Tuning a nanobody against a LuxR-type regulator

The target is a LuxR C-terminal-related transcriptional regulator from Nocardiaceae, or possibly one domain of it: MRLSDREIEILRMWLMTESKAEVAACLHVTVATVSTHIARIREKYTRVGRPAPTKTALLVRALQDGVITIDEL

The starting binder is a nanobody of 122 residues: QVQLVESGGGLVQAGGSLRLSCAASGLTSNPILMGWFRQAPGKEREFVAAIIGEDFLKYADSVKGRFTISRDNSKNTQYLQMNSLKPEDTAVYYCAALVADPRDDDKWDDYWGQGTQVTVSS

In silico complex, binder last:
């Protein structure tokens, strides 16, 4: 399973902020667009048997995969 | 309320071993991450070792092969076995946990122990 550079950027930004609205503002897109990308990222994790149904579950996956590091939190 | 209490620090000669313990109370679920950080005088705090999720182990390069992290699920206690200790391992060792908010699956908080001193003499 592989995330694109754009997917990594969106996931990192969302895990480091409190709201999808902040992500949307920084990327100059809508909140709905951010939500669609996050849903697709979750779907990729589900397809490889590593489901991430919550933001905290996504954080666990991102830390394990090195998408975000412990020092950045 | 989540609380973390470290124990097992002390003075040991180079080449020796110590085992640190971190007893957790108030946890309602497995933490996102639970592990150890250390801070030597005049230096920034640095990552040592952690368990991420259920059983994913991660170590700082400086301790790989010498330190082993483990967990006793029945006691909500995490251990750091430190072997082949060197004077540069001298630091205050902190247990830390990243814990999901029980009321919001999209939020988490960090919790820290008070620290335990480890001193490795030549």
């Amino acid at each position: 399973m592989r995330l694109s550079d754009r997917e990594i950027e969106i996931l990192r930004m969302w895990l480091m902020t409190e709201s999808k609205a902040e992500v949307a503002a920084c990327l100059h897109v809508t909140v709905a667009t951010v939500s669609t990308h996050i849903a697709r990222i979750r779907e990729k994790y589900t397809r490889v048997g590593r489901p991430a149904p919550t933001k905290t579950a996504l954080l666990v996956r991102a830390l394990q995969d090195g998408v975000i590091t412990i020092d950045e939190l | 309320q989540v609380q973390l209490v470290e124990s097992g620090g002390g003075l040991v000669q180079a080449g020796g071993s110590l085992r640190l313990s971190c007893a957790a109370s108030g946890l309602t679920s497995n933490p996102i991450l639970m592990g150890w950080f250390r801070q030597a005088p005049g230096k920034e705090r640095e990552f040592v070792a952690a368990i991420i999720g259920e059983d994913f182990l991660k170590y700082a390069d400086s301790v790989k092969g010498r330190f082993t992290i483990s967990r006793d699920n029945s006691k909500n206690t995490q251990y750091l076995q430190m072997n082949s200790l060197k004077p540069e391992d001298t630091a205050v060792y902190y247990c830390a946990a990243l814990v999901a908010d029980p009321r919001d699956d999209d939020k988490w908080d960090d919790y820290w122990g008070q620290g335990t001193q480890v001193t490795v003499s030549s």

The site is largely helical. Target residues Leu59, Val60, Leu63 and Ile70 offer a nonpolar surface, accompanied by the polar Thr54, Lys55, Thr56 and Gln64. The nanobody meets it with its three binding loops, CDR1 to CDR3, and with framework residues Phe37 and Phe47. Numbering runs sequentially along each chain and follows no antibody scheme.

All structures and outcomes here come from computation, not measurement. Each candidate is made from the best design so far, called the reference, and is compared with it.

The first candidate carries W108F in CDR3, where Trp108 rests against target Lys55, Thr56 and Leu59. The W108F variant is predicted to bind far less tightly than the reference. Phe108 reaches the same residues, but the hydrogen bond between the backbones of binder Asp105 and target Thr56 is lost. The smaller ring probably fills the space less well, and Trp108 stays.

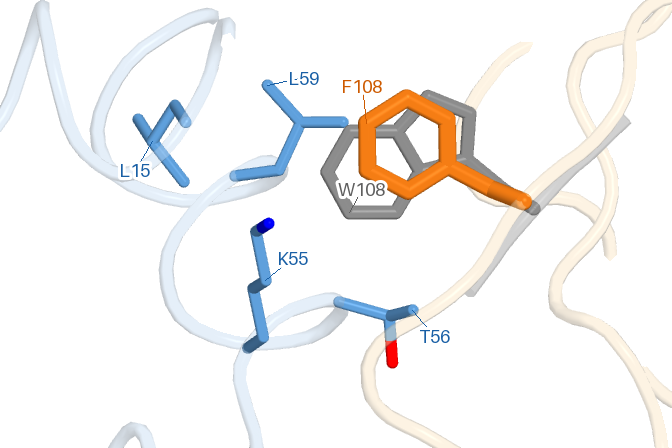
W108F is shown with the old side chain in gray, the new one in orange, and target Leu15, Lys55, Thr56 and Leu59 in blue. Only one of the repeated predictions is pictured each time, with dashes for its possible hydrogen bonds; only those that persist from model to model count as bonds in the text.

The change V99I lengthens a CDR3 side chain that has no lasting contact with the target. The binder with V99I is expected to bind about as avidly as the reference. Ile99 also stays clear of the target, so the added carbon seems to have nothing to act on. The change is not kept.

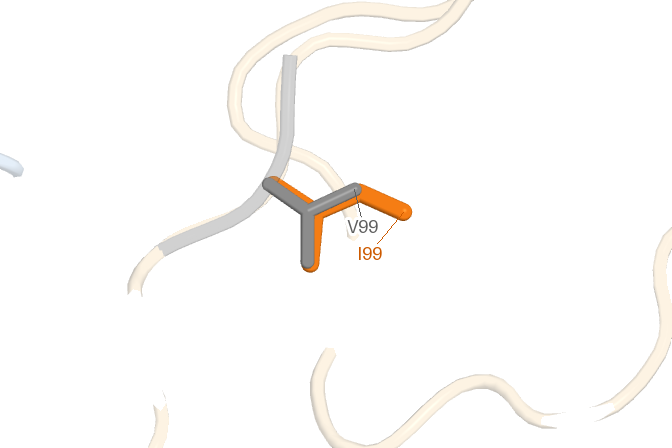
V99I is shown, with no target residue near enough to draw.

In CDR1, I32K puts a charged side chain where Ile32 touches target Thr56, Leu59 and Val60. With I32K, predicted binding goes down sharply. The complex cannot be modelled reliably, so there are no new contacts to examine. A plausible cause is the cost of burying a charge against nonpolar side chains. Ile32 is retained.

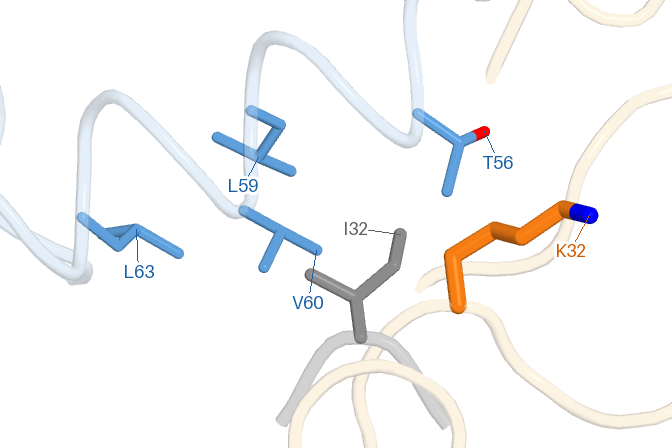
I32K is shown beside target Thr56, Leu59, Val60 and Leu63.

The next candidate pairs I32S with G53E. Binder Ile32 lies against target Thr56, Leu59 and Val60, while Gly53 in CDR2 only grazes Val60 and Gln64. This variant is predicted to bind less tightly than the reference and is set aside. Ser32 just brushes Thr56 and Val60, and Glu53 leans on Val60. Among other rearrangements, binder Ile52 gives up its packing and hydrogen bond with Gln64 and meets Val60. Lost nonpolar bulk at position 32 may matter, but the two changes cannot be separated.

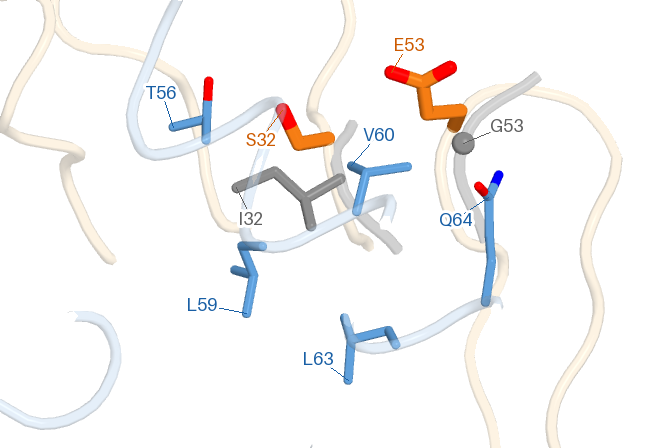
I32S and G53E are shown with target Thr56, Leu59, Val60, Leu63 and Gln64.

Two CDR1 changes, N30P and L33W, come together. Asn30 has no stable partner on the target, and Leu33 touches target Ile70. The binder with both is expected to bind more avidly than the reference, and it becomes the new reference. Pro30 remains off the target, while Trp33 spans Leu63 and Ile70, although binder Ala100 and Asp105 lose some contacts with target Thr54 and Thr56. Wider nonpolar coverage could explain the gain, as could a loop stiffened by proline.

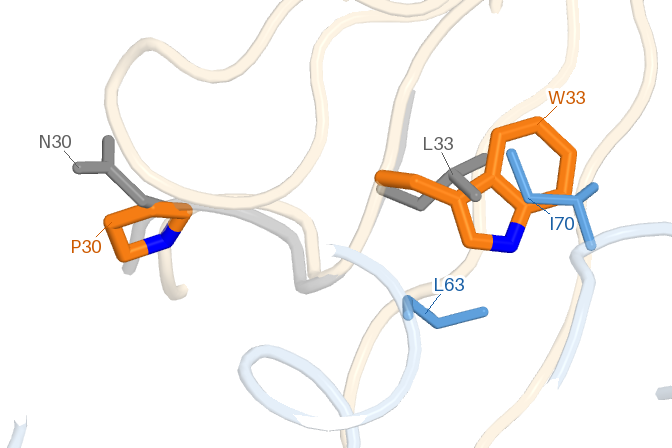
L33W and N30P are shown with target Leu63 and Ile70.

The change S29G removes a CDR1 side chain that does not consistently touch the target. With S29G, predicted binding stays about level. Gly29 finds no partner either, which suggests that the serine contributes little. The reference is unchanged.

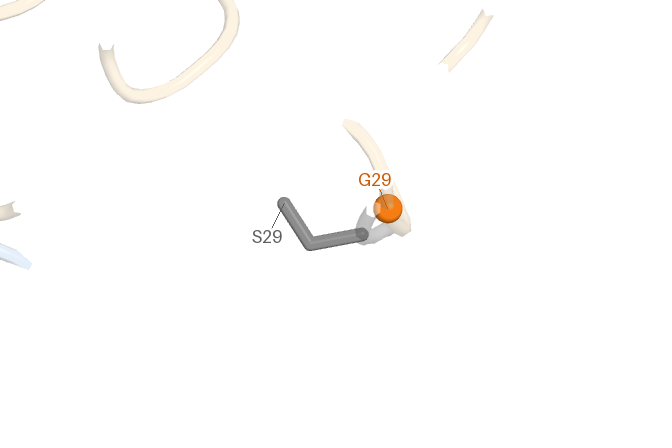
S29G is shown, with no target residue within drawing range.

The change W108M replaces a rigid ring system with a flexible chain. In the current reference, Trp108 touches target Leu15, Lys55, Thr56 and Leu59 and forms a hydrogen bond to Thr56. The W108M variant is predicted to bind less tightly and is dropped. Met108 loses Leu15 and the hydrogen bond but keeps the other packing, and binder Ala100 regains Thr56. Methionine is nonpolar, yet it apparently cannot stand in for the broad face of tryptophan.

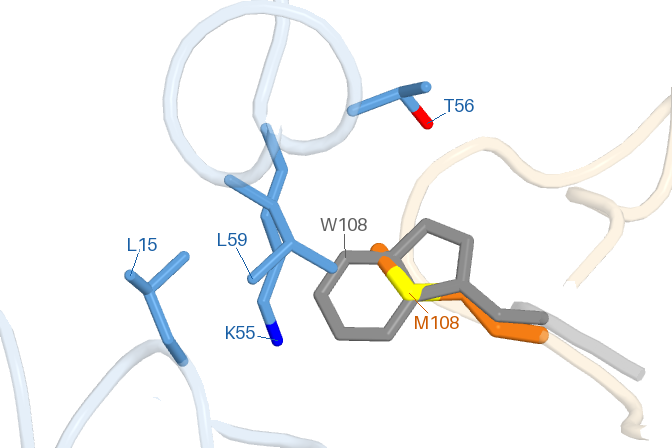
W108M is shown among target Leu15, Lys55, Thr56 and Leu59.

Another candidate combines I52T with W108F. Ile52 in CDR2 sits against target Leu63 and Gln64, with a backbone hydrogen bond to the latter, and Trp108 has the contacts just described. The binder with this pair is expected to bind far less avidly than the reference, and neither change is kept. No dependable binding arrangement emerges. Since W108F was damaging alone, the result says little about Thr52 itself.

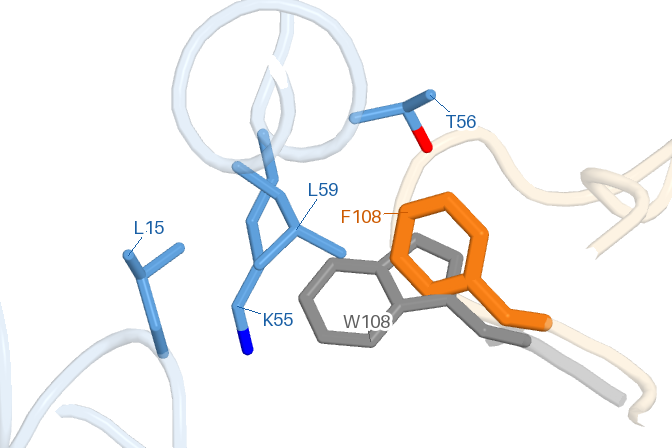
W108F is shown with target Leu15, Lys55, Thr56 and Leu59, the variant being overlaid on the earlier design's pose.

In CDR3, D106E extends an acidic residue that lies against target Lys55. Computed binding stays roughly where it was. Glu106 touches the same lysine and carries the same charge, so the extra length appears to be tolerated without benefit. Asp106 remains.

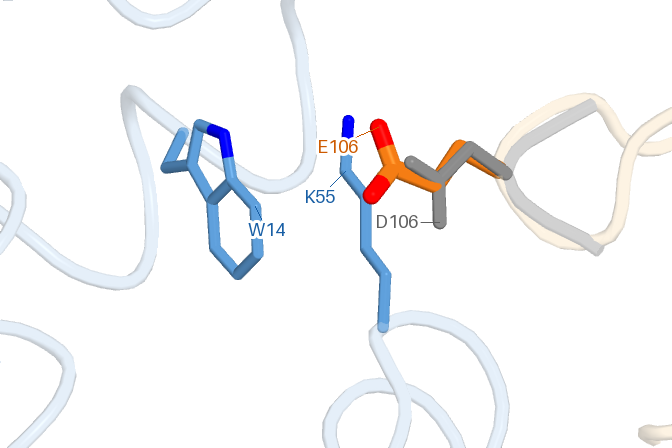
D106E is shown near target Trp14 and Lys55.

The changes I32V and G53F shrink one binder residue and enlarge another. In the reference, Ile32 contacts target Thr56, and Gly53 skims Val60 and Gln64. The variant is predicted to bind less tightly and is discarded. The nanobody shifts on the target: Phe53 meets Thr56 and Val60, Val32 only grazes Thr56 and Leu59, and binder Ile52 loses its hold on Gln64. The ring may push the binder out of place, though the shorter valine could also contribute.

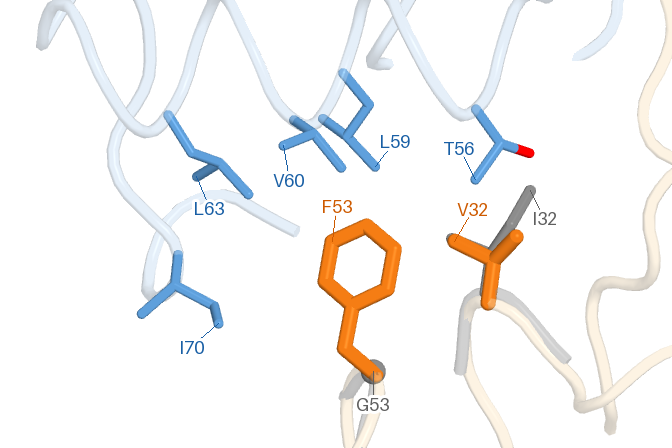
I32V and G53F are shown with target Thr56, Leu59, Val60, Leu63 and Ile70, the old binder being overlaid on the new pose.

The change I52F brings a ring to the spot where binder Ile52 touches target Leu63 and Gln64 and bonds to Gln64 through its backbone. With I52F, predicted binding falls steeply, and the nanobody can no longer be placed with confidence. Contacts therefore offer no explanation, although the ring may simply be too large for this space. Ile52 stays.

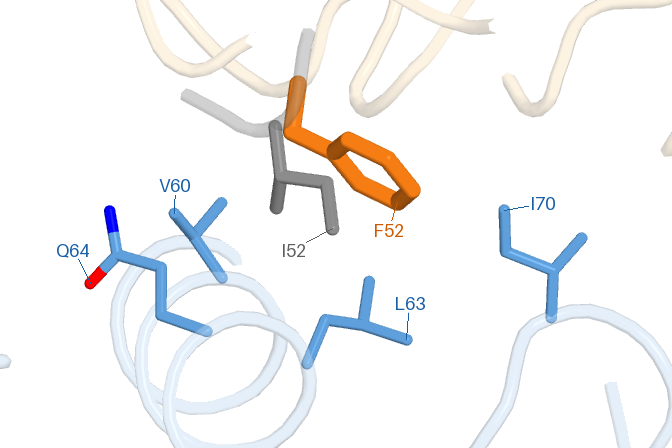
I52F is shown with target Val60, Leu63, Gln64 and Ile70.

The following candidate joins S29G to the reversion W33L. Binder Ser29 has no regular contact, whereas Trp33 covers target Leu63 and Ile70. The binder with both changes is expected to bind less avidly, so the reference stands. Gly29 stays off the target, and Leu33 reaches only Ile70, while the earlier contacts of binder Ala100 and Asp105 return. Because S29G alone was neutral and Pro30 is still present, the loss points to the value of Trp33.

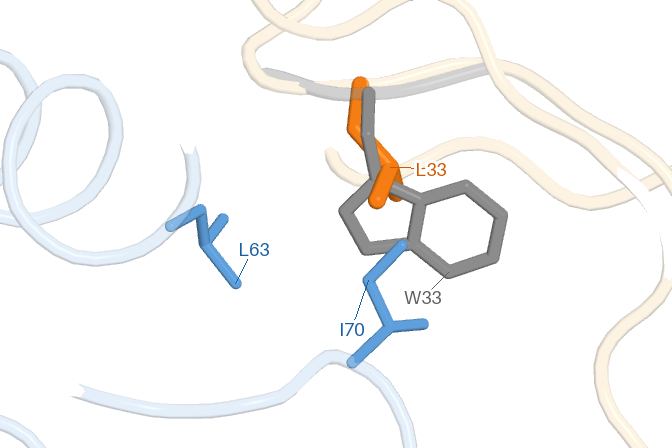
W33L is shown against target Leu63 and Ile70.

The change G53V adds a small branched side chain where binder Gly53 lightly touches target Val60 and Gln64. The G53V variant is predicted to bind more tightly than the reference and takes its place. Val53 nestles against Val60 and takes over from Ile52 the backbone hydrogen bond to Gln64. Binder Glu54 gains a salt bridge with target Arg61, and binder Asp105 recovers its contact with Thr54 and its backbone pairing with Thr56. Valine probably fills a gap while letting CDR2 settle favorably.

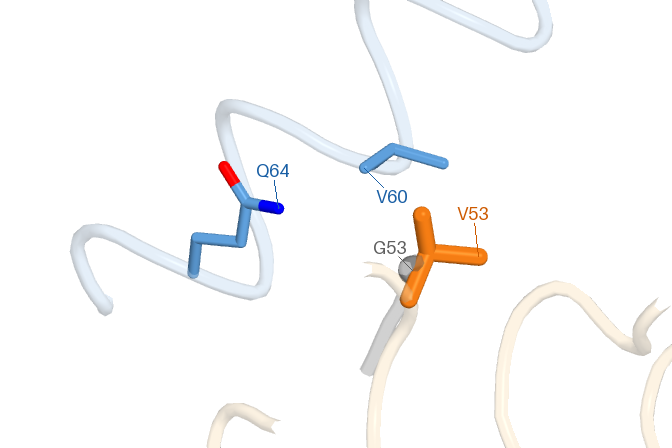
G53V is shown beside target Val60 and Gln64.

The change W108F is now made in this reference, where Trp108 lies against target Lys55, Thr56 and Leu59. The binder with W108F is expected to bind far less avidly and is not carried forward. Phe108 keeps Lys55 and Leu59 but loses Thr56. The earlier Phe108 kept Thr56 and also fared badly, so the overall size and shape of tryptophan probably matter more than that particular contact.

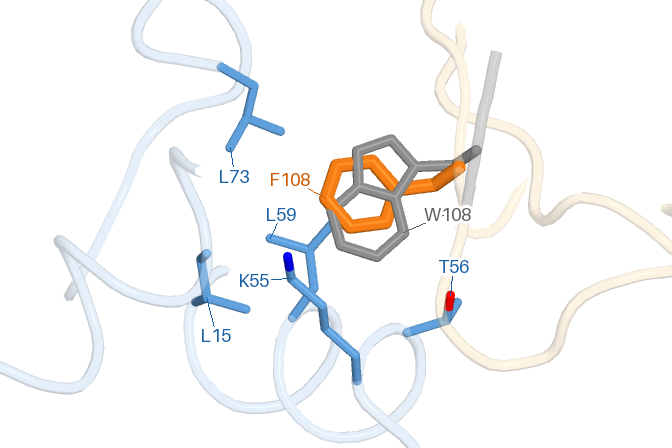
W108F is shown with target Leu15, Lys55, Thr56, Leu59 and Leu73.

In CDR2, V53F enlarges the residue that touches target Val60 and bonds through its backbone to Gln64. With V53F, predicted binding goes down, and Val53 is retained. Phe53 lies against Leu59 and Leu63 instead. Binder Ile32 loses Val60, the salt bridge from Glu54 to target Arg61 breaks, and binder Lys58 loses a hydrogen bond to the Gln64 backbone. The ring seems to find room only at the expense of neighboring interactions.

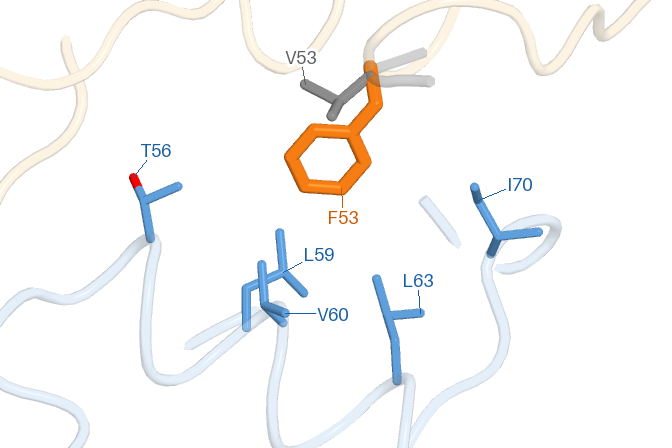
V53F is shown with target Thr56, Leu59, Val60, Leu63 and Ile70, the old binder being superimposed on the new pose.

The change D110R reverses the charge of a CDR3 residue with no persistent target contact. The D110R variant is predicted to bind more tightly and becomes the reference. Arg110 lies along Leu73, the last residue of the target sequence, and forms a hydrogen bond to its backbone. Arginine is long and can donate hydrogen bonds, which likely lets it engage a partner that aspartate cannot.

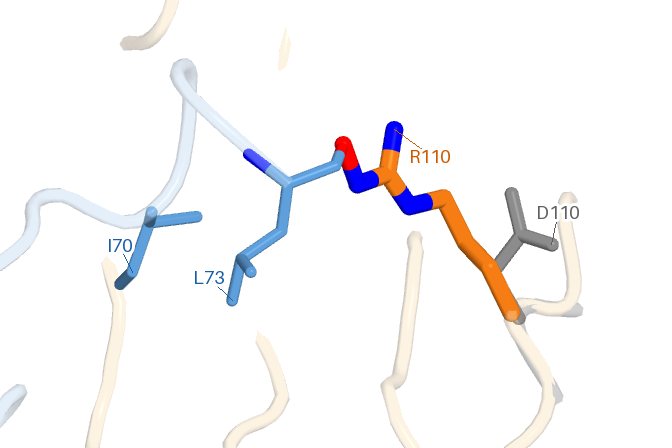
D110R is shown near target Ile70 and Leu73.

The change I52Y introduces tyrosine where binder Ile52 now contacts target Leu63 and Ile70. The binder with I52Y is expected to bind far less avidly than the reference and is set aside. Tyr52 touches the same residues, and binder Trp108 gains target Leu15, but Val53 loses its backbone hydrogen bond to target Gln64. Together with I52F, this suggests that an aromatic ring here disturbs the seating of CDR2.

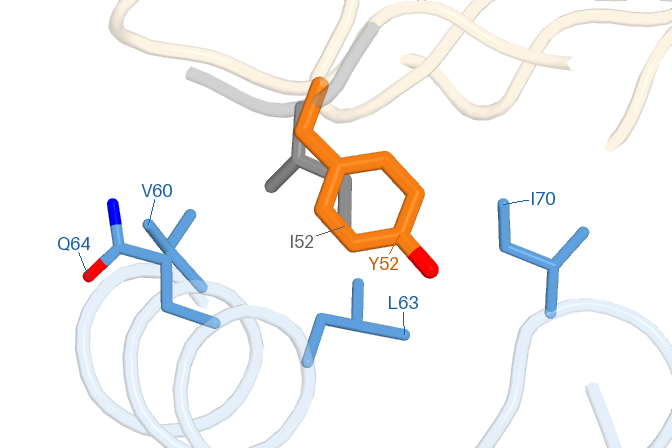
I52Y is shown among target Val60, Leu63, Gln64 and Ile70.

In CDR1, W33V shrinks a residue that in this reference rests on target Ile70. With W33V, computed binding declines, so Trp33 stays. Val33 touches both Leu63 and Ile70, binder Phe37 gains target Asp71, and binder Ile52 trades Ile70 for Gln64. These contacts do not readily explain the loss, but as with leucine, the smaller side chain may bury less surface.

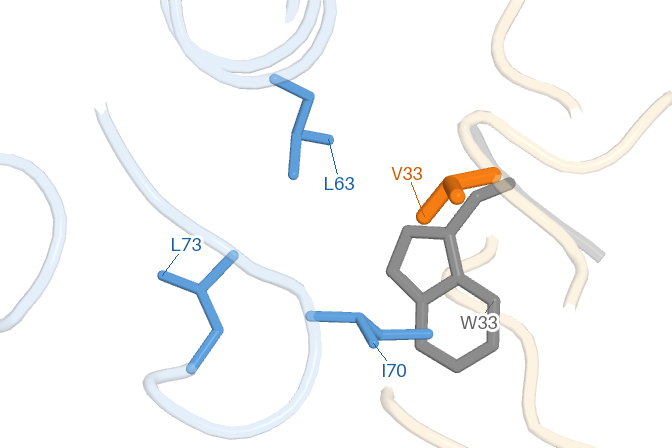
W33V is shown with target Leu63, Ile70 and Leu73.

The best design overall carries N30P, L33W, G53V and D110R. It is predicted to bind far more tightly than the starting nanobody, and its interface is modelled with confidence. Its sequence is: QVQLVESGGGLVQAGGSLRLSCAASGLTSPPIWMGWFRQAPGKEREFVAAIIVEDFLKYADSVKGRFTISRDNSKNTQYLQMNSLKPEDTAVYYCAALVADPRDDDKWDRYWGQGTQVTVSS

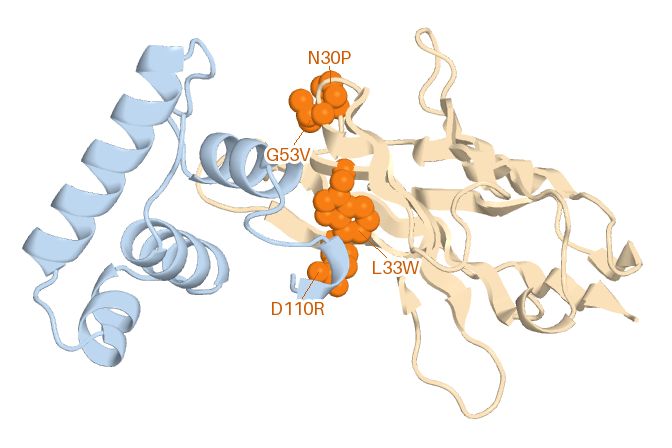
The whole final complex is shown with the target in pale blue, the binder in pale orange, and the side chains that differ from the start as orange spheres.

For this target, the predictions favor nonpolar side chains of well-matched size over Leu59, Val60, Leu63 and Ile70. Tryptophan is preferred at binder position 108, against target Lys55, Thr56 and Leu59, and at position 33, which joins framework Phe37 and Phe47 on target Ile70. Binder positions 32, 52 and 53 do best with compact branched residues: isoleucine, isoleucine and valine, respectively.

Polar contacts complete the favored interface. The binder's Val53 backbone and Glu54 bond to target Gln64, against which binder Phe56 also rests, and Glu54 pairs with target Arg61. Binder Asp105 and Asp106 hold the target backbone at Thr56 and Lys55, and an arginine at position 110 extends the interface to target Leu73.

The predictions argue against smaller residues at binder positions 33 and 108, lysine at 32, and aromatic rings at 52 or 53. The modest changes tried at positions 29, 99 and 106 make little difference.